# Side-chain replacements in a minibinder against a HEPN domain-containing protein

The target is a HEPN domain-containing protein from unclassified Acidobacteriota.

Target sequence: MSPKLEIAKRRIQRAHDTLKEGDLLIAARHWRGALNRVYYAAFYAARALLATQDLDAGRHSGVIALFQQHFVKTGIVPANVAKALPYAFEARQTSDYADVAEPGEEEVNALQMSVRAFVAACARFVEQQIVEEK

Starting binder sequence: MDEVDEIEFIVDRDGFAVLSFGDRYLLVFLREREDEGSPRYTLSAYRDDEPILRREFSRDDIREVIRVILESFRRLLRQ

Predicted starting complex, target first:
């Protein structure tokens, strides 16, 4: 397995582990912390797909822009699944920087469901790339 | 064909659009859903991942919002 696919697979595993961290925080009713974990799960999954193309960025915005260009605009990840990434980014930014009320259970659970589907789609793409390399 | 038309089409089709300007700026258009069933939209702008602008608007304003923000950021990048 090529080095880039090993990195991608490792990032998918990190995304799954990060979702599990979010689950624990949801169970503990720590909504802002859970939202943070949900976003980072999407972020790591996006970086996994970027790794399959030898792409990376130093900023979150760069990762999001590259993902949009290479995987969403191209149709590789359907828009209805891919929206999880910008939606989670916006929700995290709003929660971290505003005097707005903390995110509620309903918002956090909805984002978690969307990000879980996004991570699964990214994982399937990475597995498909591994199979095609062989 | 027209950049404003293209972004409007994407937002209508997908419910969101993401644009980057250089390596520092990100623009995110999102369609939000309200309990009343009338969608509202947000434009968020980030510089170095820090929020610099958030603007809510209605569907009727979408073309004007897109036009103004694109011109503003094109001007920024020429400097």
């Amino acid at each position: 397995m090529s080095p880039k696919l090993e990195i991608a697979k490792r990032r998918i595993q990190r995304a799954h582990d990060t979702l599990k961290e979010g689950d624990l925080l949801i169970a503990a009713r720590h909504w802002r912390g859970a939202l943070n974990r949900v976003y980072y799960a999407a972020f790591y999954a996006a970086r996994a797909l970027l790794a399959t193309q030898d792409l990376d960025a130093g900023r979150h915005s760069g990762v999001i822009a590259l993902f949009q260009q290479h995987f969403v605009k191209t149709g590789i990840v359907p828009a209805n699944v891919a929206k999880a990434l910008p939606y989670a980014f916006e929700a995290r930014q709003t929660s971290d920087y505003a005097d707005v009320a903390e995110p509620g259970e309903e918002e956090v659970n909805a984002l978690q469901m969307s990000v879980r589907a996004f991570v699964a789609a990214c994982a399937r793409f990475v597995e498909q790339q591994i199979v095609e390399e062989k | 064909m027209d950049e404003v038309d293209e972004i409007e089409f994407i937002v209508d089709r997908d419910g969101f659009a993401v644009l980057s300007f250089g390596d520092r700026y990100l623009l995110v258009f999102l369609r939000e859903r309200e309990d009343e069933g009338s969608p509202r939209y947000t434009l968020s702008a980030y510089r170095d991942d820090e929020p610099i602008l958030r603007r809510e608007f209605s569907r009727d304003d979408i073309r004007e919002v897109i036009r103004v923000i694109l011109e503003s950021f094109r001007r920024l990048l020429r400097q």

None of these binders has been made or assayed, so every structure and binding effect is a prediction.

## Mutant 1

Problem: What do E50→K and R54→M, both in the binder's fourth strand, do to the starting design?

Solution: Computed binding goes down. R54 forms a salt bridge with target E90, whereas neutral methionine only grazes target E90 and T94. K50 adds just a faint contact with target Q93. The lost charge pair is a plausible cause, though the replacements are not separated. The starting design remains the parent.

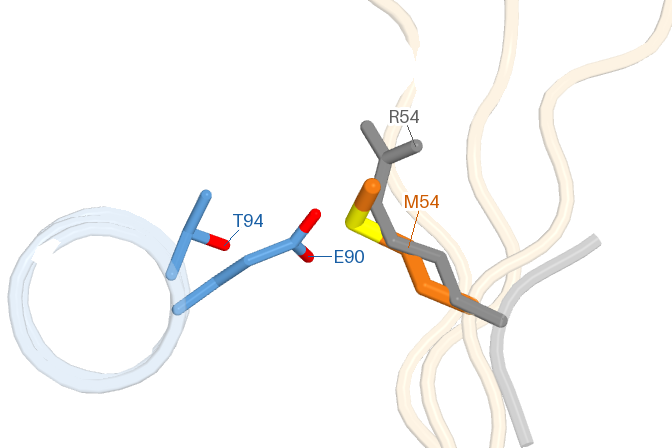
R54→M beside target E90 and T94, with the old side chain gray, the new one orange and target residues blue. Dashes in these pictures mark polar contacts in a single prediction; the text follows the consensus of the predictions, so the two can differ.

## Mutant 2

Problem: How does the binder fare with S20→L in its first strand and D23→S in the following loop?

Solution: It is expected to be a much weaker binder. In the parent, S20 and D23 only brush target A65 and R59, respectively. The mutant cannot be placed reliably on the target, and those marginal contacts do not explain why.

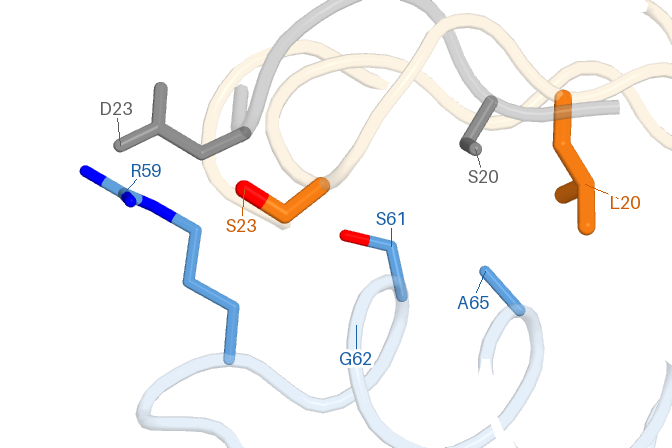
S20→L and D23→S with target R59, S61, G62 and A65.

## Mutant 3

Problem: What follows from R54→Y alone?

Solution: The predicted effect is strongly negative. Tyrosine hardly reaches target E90 and has no charge to sustain arginine's salt bridge. Binder Y46 also loses its hydrogen bond to that glutamate. A long, positive side chain appears to suit position 54.

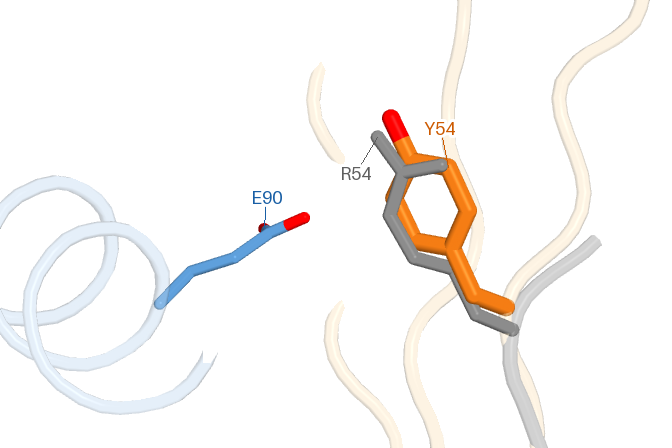
R54→Y beside target E90.

## Mutant 4

Problem: Y46→F removes a hydroxyl from the third strand. How does binding respond?

Solution: Computed binding goes up sharply. Y46 lies against target F89 and Q93 and hydrogen-bonds to target E90. Phenylalanine gives up that bond but packs across target F89, E90, Q93 and T94. Binder L26 also gains contact with target F89, and binder S44 packs against target E90. Closer packing probably outweighs the hydroxyl's contribution. This mutant becomes the parent.

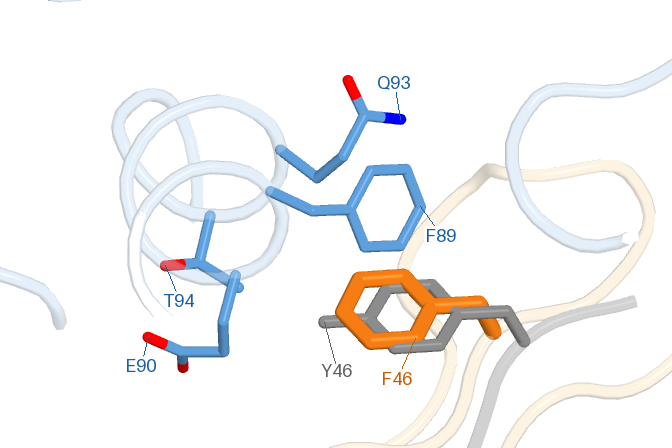
Y46→F among target F89, E90, Q93 and T94.

## Mutant 5

Problem: What is the effect of D49→E, in the loop between the third and fourth strands?

Solution: The replacement is computed to be highly unfavorable. D49 hydrogen-bonds to the backbone of target H60 and S61 and to the S61 side chain, while its own backbone bonds to target Q93. Glutamate keeps only target H60 from this network. New salt bridges, from E49 to target R92 and from binder D23 to target R59, do not compensate. The extra methylene likely carries the carboxylate past its best position.

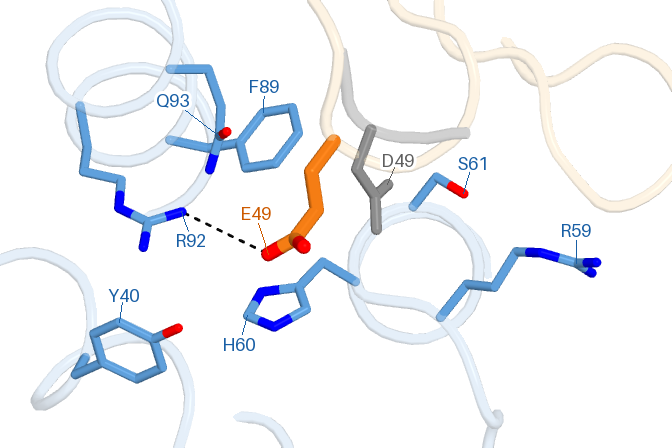
D49→E with target R59, H60, S61, R92 and Q93.

## Mutant 6

Problem: L30→K puts a positive charge on the second strand. What happens?

Solution: A much weaker binder is expected. Like leucine, lysine packs against target Y87 and E90, and it adds a salt bridge to the latter. However, the binder shifts: its D14 and F16 leave target A79, and its G15 loses a backbone hydrogen bond to target Y87. The new charge pair seems to come at the expense of the wider fit.

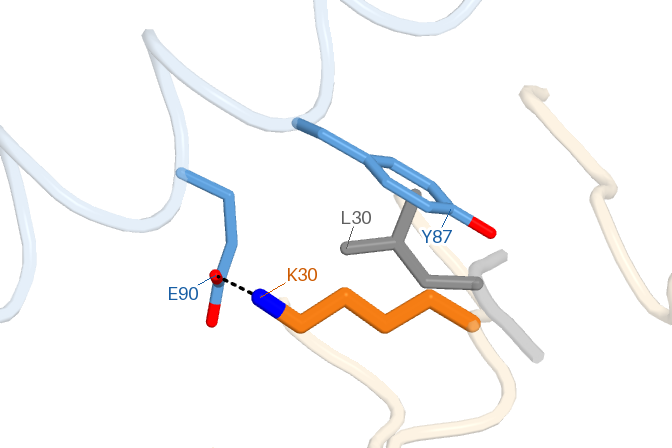
L30→K beside target Y87 and E90.

## Mutant 7

Problem: What results from combining D48→Q, in a loop, with P51→M in the fourth strand?

Solution: The predicted effect is negative. Glutamine still rests on target R59 but cannot form aspartate's salt bridge. Methionine extends proline's contact with target Y97 to Q93 and T94, while binder S44 stops packing on target E90. Losing the charge may outweigh the added contact, but neither replacement is tested alone.

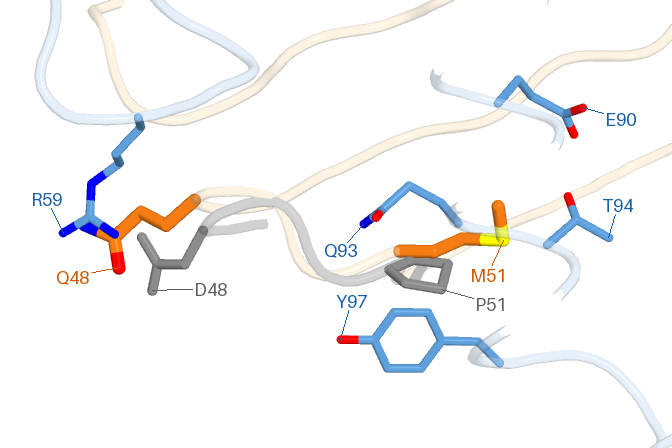
D48→Q and P51→M with target R59, Q93, T94 and Y97.

## Mutant 8

Problem: L26→I exchanges one isomer for another in the second strand. Does it matter?

Solution: Yes, computed binding goes down. Leucine touches target S61, I64 and F89, whereas isoleucine, which branches nearer the backbone, misses F89. Shape appears to count here as well as hydrophobicity.

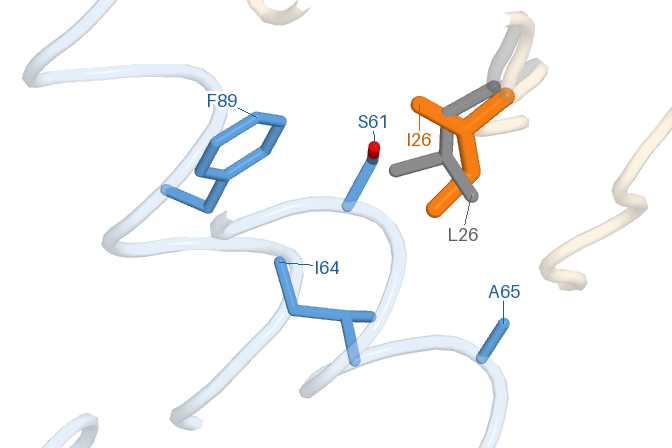
L26→I among target S61, I64, A65 and F89.

## Mutant 9

Problem: What do D49→N and R54→K do together?

Solution: The pair is computed to be very unfavorable. No dependable binding arrangement emerges, so the new contacts are unknown. Asparagine removes the charge from the group that bonds to target H60 and S61, and lysine replaces the arginine that pairs with target E90. Either replacement could be responsible, however conservative both look.

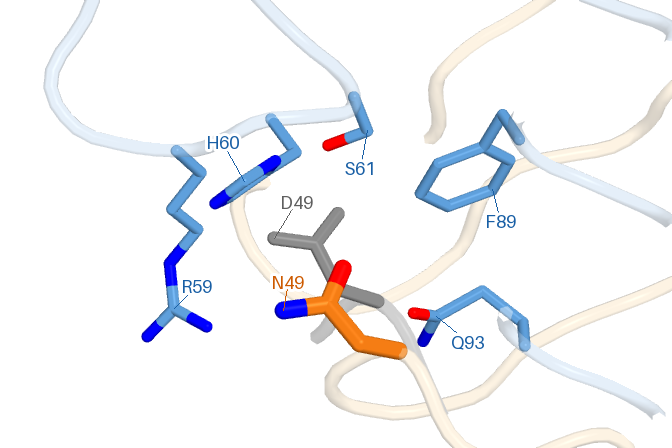
D49→N with target R59, H60, S61 and Q93.

## Mutant 10

Problem: How does D49→E fare when accompanied by E50→A?

Solution: Computed binding falls steeply. E49 again bonds to target H60 but loses aspartate's links to target R59, S61 and Q93. Alanine gives up only a glancing contact with target Q93. Since D49→E alone has a similar outcome, it is the likely cause.

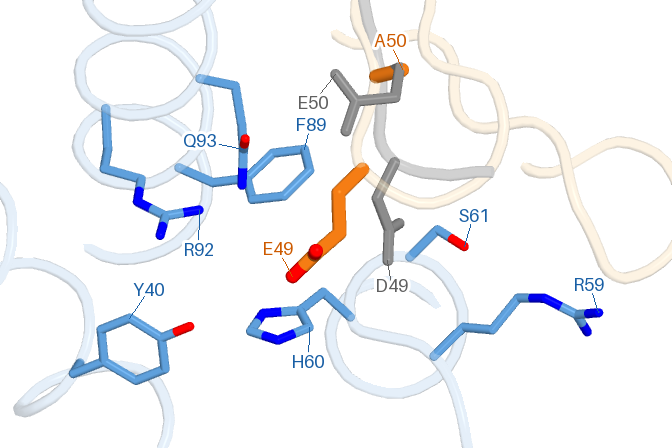
D49→E and E50→A with target R59, H60, S61 and Q93.

## Mutant 11

Problem: What is the outcome of T42→I in the third strand together with D48→W?

Solution: The predicted effect is large and negative. Isoleucine loses threonine's light touch on target E90, and tryptophan lies against target R59 without a salt bridge. The binder also moves, separating its F16, V18 and L26 from target A79, P86 and S61, respectively. As with D48→Q, the result is consistent with a need for negative charge at 48, without isolating it.

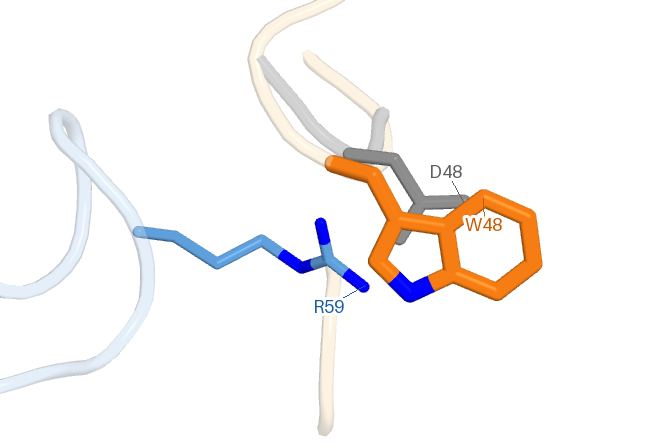
D48→W beside target R59.

## Mutant 12

Problem: What does P51→I do by itself?

Solution: Computed binding is essentially unchanged. Isoleucine keeps proline's contact with target Y97 and adds target T94. The position evidently tolerates a branched hydrophobic residue, but extra contact does not guarantee a gain. The parent stays the same.

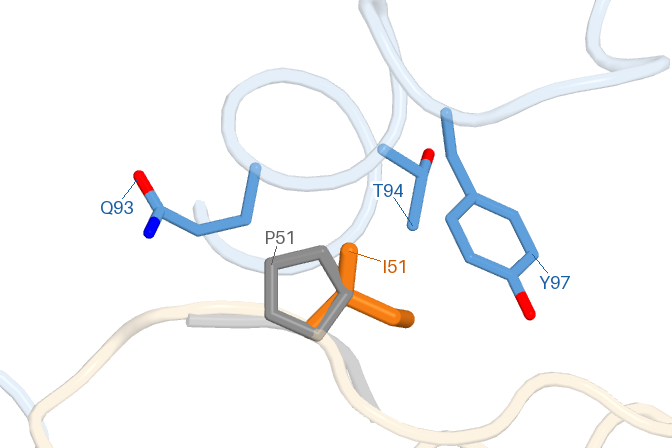
P51→I near target Q93, T94 and Y97.

## Mutant 13

Problem: How does the binder respond to L26→R with P51→F?

Solution: It is expected to bind far more weakly. Arginine retains target S61 but loses leucine's hydrophobic partners, target I64 and F89. F51 packs on target T94 and Y97, as isoleucine does harmlessly. Binder G15 and V18 also lose their hold on target Y87 and P86. A charge in a nonpolar patch is the likelier culprit, although the ring at 51 may contribute.

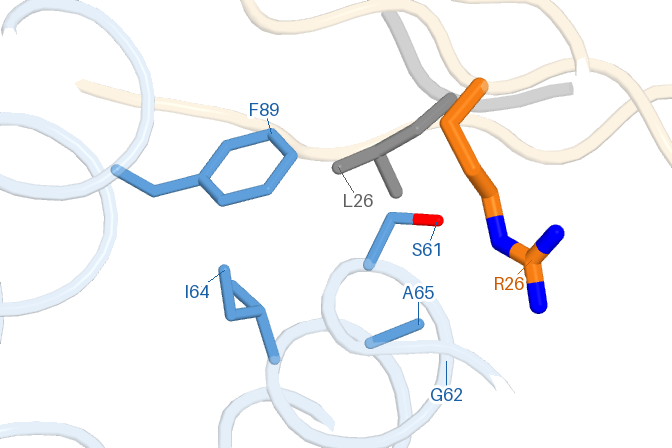
L26→R with target S61, I64 and F89.

## Mutant 14

Problem: F16→Y adds a hydroxyl in the first strand. What is the consequence?

Solution: The replacement is computed to be favorable. The ring keeps its packing on target A79, K83 and P86, and now also touches and hydrogen-bonds to target Q68. Unlike at position 46, a hydroxyl here seems to find a partner without costing any ring contact. This mutant becomes the parent, carrying Y46→F as well.

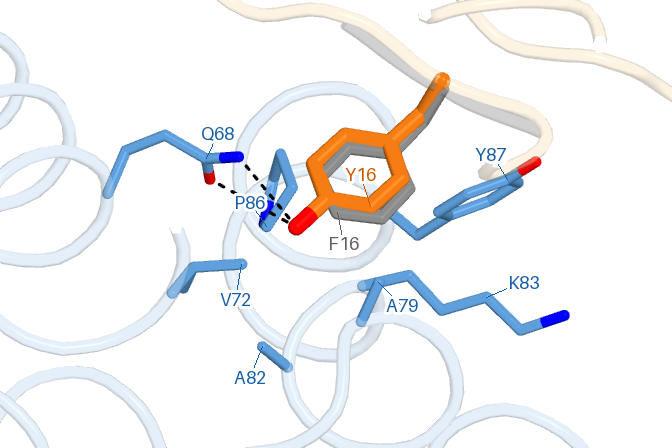
F16→Y among target Q68, A79, K83 and P86.

## Mutant 15

Problem: What happens with L27→Q in the second strand?

Solution: Computed binding drops substantially. L27 has no consistent contact with the target, while glutamine reaches target S61 and F89 in a shifted complex. Binder Y16 loses its bond to target Q68 and its packing on target A79. Leucine may support the binder's own fold, which would explain its importance despite the lack of contact.

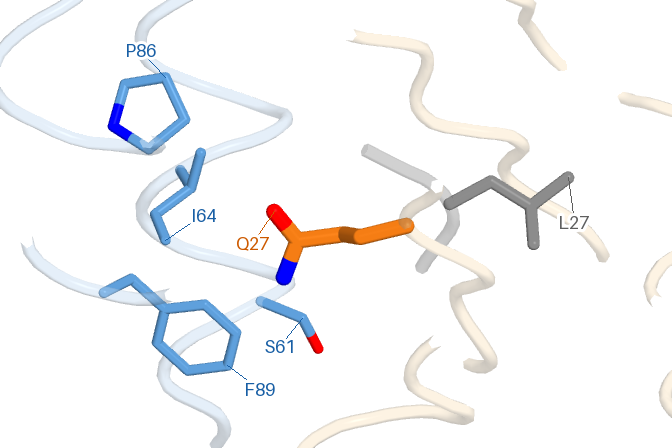
L27→Q with target S61, I64, P86 and F89.

## Mutant 16

Problem: What do S20→M and P51→V do in combination?

Solution: The mutant is expected to be a stronger binder. Where serine only skims target A65, methionine packs on both target S61 and A65. Valine contacts target T94 as well as Y97, and binder R54 now reaches target Y97 too, although binder V18 leaves target Q68. Added nonpolar packing plausibly helps, but the credit cannot be divided. Both replacements pass into the new parent.

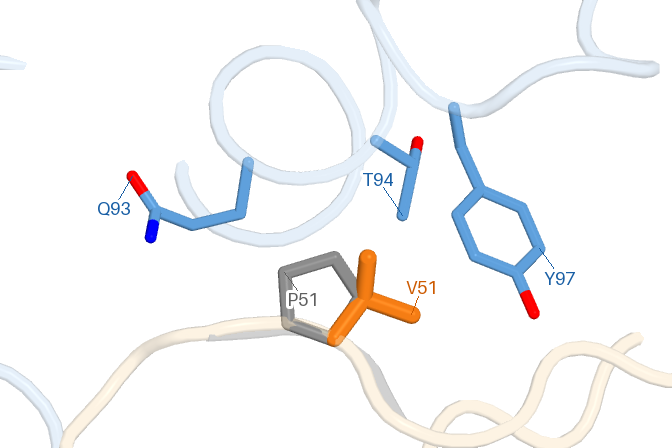
P51→V near target Q93, T94 and Y97.

## Mutant 17

Problem: What is the effect of L30→Y?

Solution: The predicted effect is negative. Tyrosine preserves packing on target Y87 and E90 and adds a hydrogen bond to the glutamate, but binder V18 loses target I64 amid other contact changes. As with lysine, a new polar link to target E90 brings no net benefit, perhaps because leucine fits the space better.

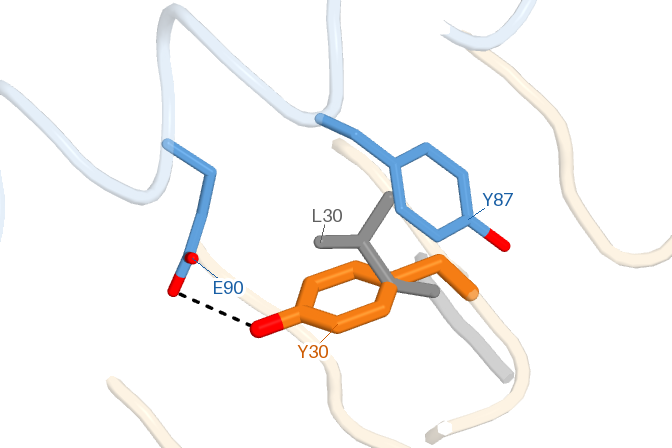
L30→Y beside target Y87 and E90.

## Mutant 18

Problem: How do V18→S in the first strand and L30→M affect the parent?

Solution: Together they are computed to be strongly unfavorable. Valine packs on target I64 and P86, whereas small, polar serine makes only faint contact with target I64, A65 and Q68. Methionine keeps target Y87 but trades E90 for P86. Binder G15 and Y16 also lose their hydrogen bonds to target Y87 and Q68. Either replacement could be loosening this side of the interface.

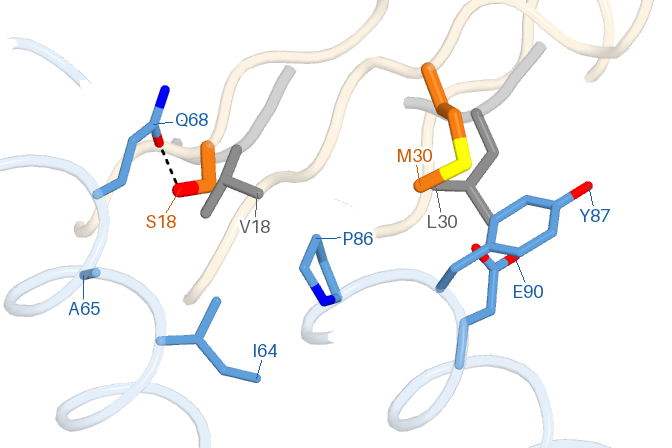
V18→S and L30→M with target I64, Q68, P86, Y87 and E90.

## Mutant 19

Problem: What follows from R54→N?

Solution: Computed binding goes down markedly. In this parent, arginine pairs with target E90 and lies along target T94, Y97 and V100. Short, neutral asparagine retains only Y97. Both reach and charge probably matter.

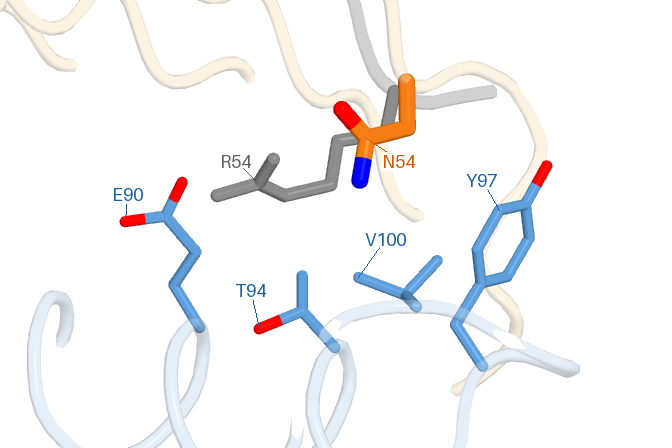
R54→N with target E90, T94, Y97 and V100.

## What the target wants from a binder

The best design is mutant 16, which carries F16→Y, S20→M, Y46→F and P51→V and is expected to be a much stronger binder than the starting design.

Final binder sequence: MDEVDEIEFIVDRDGYAVLMFGDRYLLVFLREREDEGSPRYTLSAFRDDEVILRREFSRDDIREVIRVILESFRRLLRQ

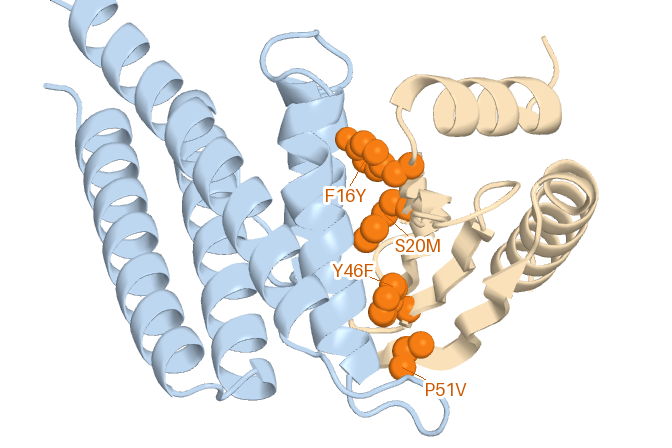
The final complex, with the target pale blue, the binder pale orange and side chains that differ from the start shown as orange spheres.

The predictions favor close nonpolar packing from the binder's strands onto the target's helices. That means phenylalanine at binder position 46 against target F89 and its neighbors, leucine at 26 against target I64 and F89, and leucine at 30 against target Y87. Tyrosine suits 16, where it can bond to target Q68. Methionine at 20 and valine at 51 are favored as a pair, and valine at 18 seems worth keeping.

The favored charged residues are specific: aspartate at binder position 49 for target H60 and S61, arginine at 54 for target E90 and, less certainly, aspartate at 48 for target R59.

The predictions argue against lengthening binder D49, neutralizing binder R54, or putting polar side chains at binder positions 27 and 30, and probably at 18 and 26. A new hydrogen bond or salt bridge is expected to help little if it disturbs the surrounding fit.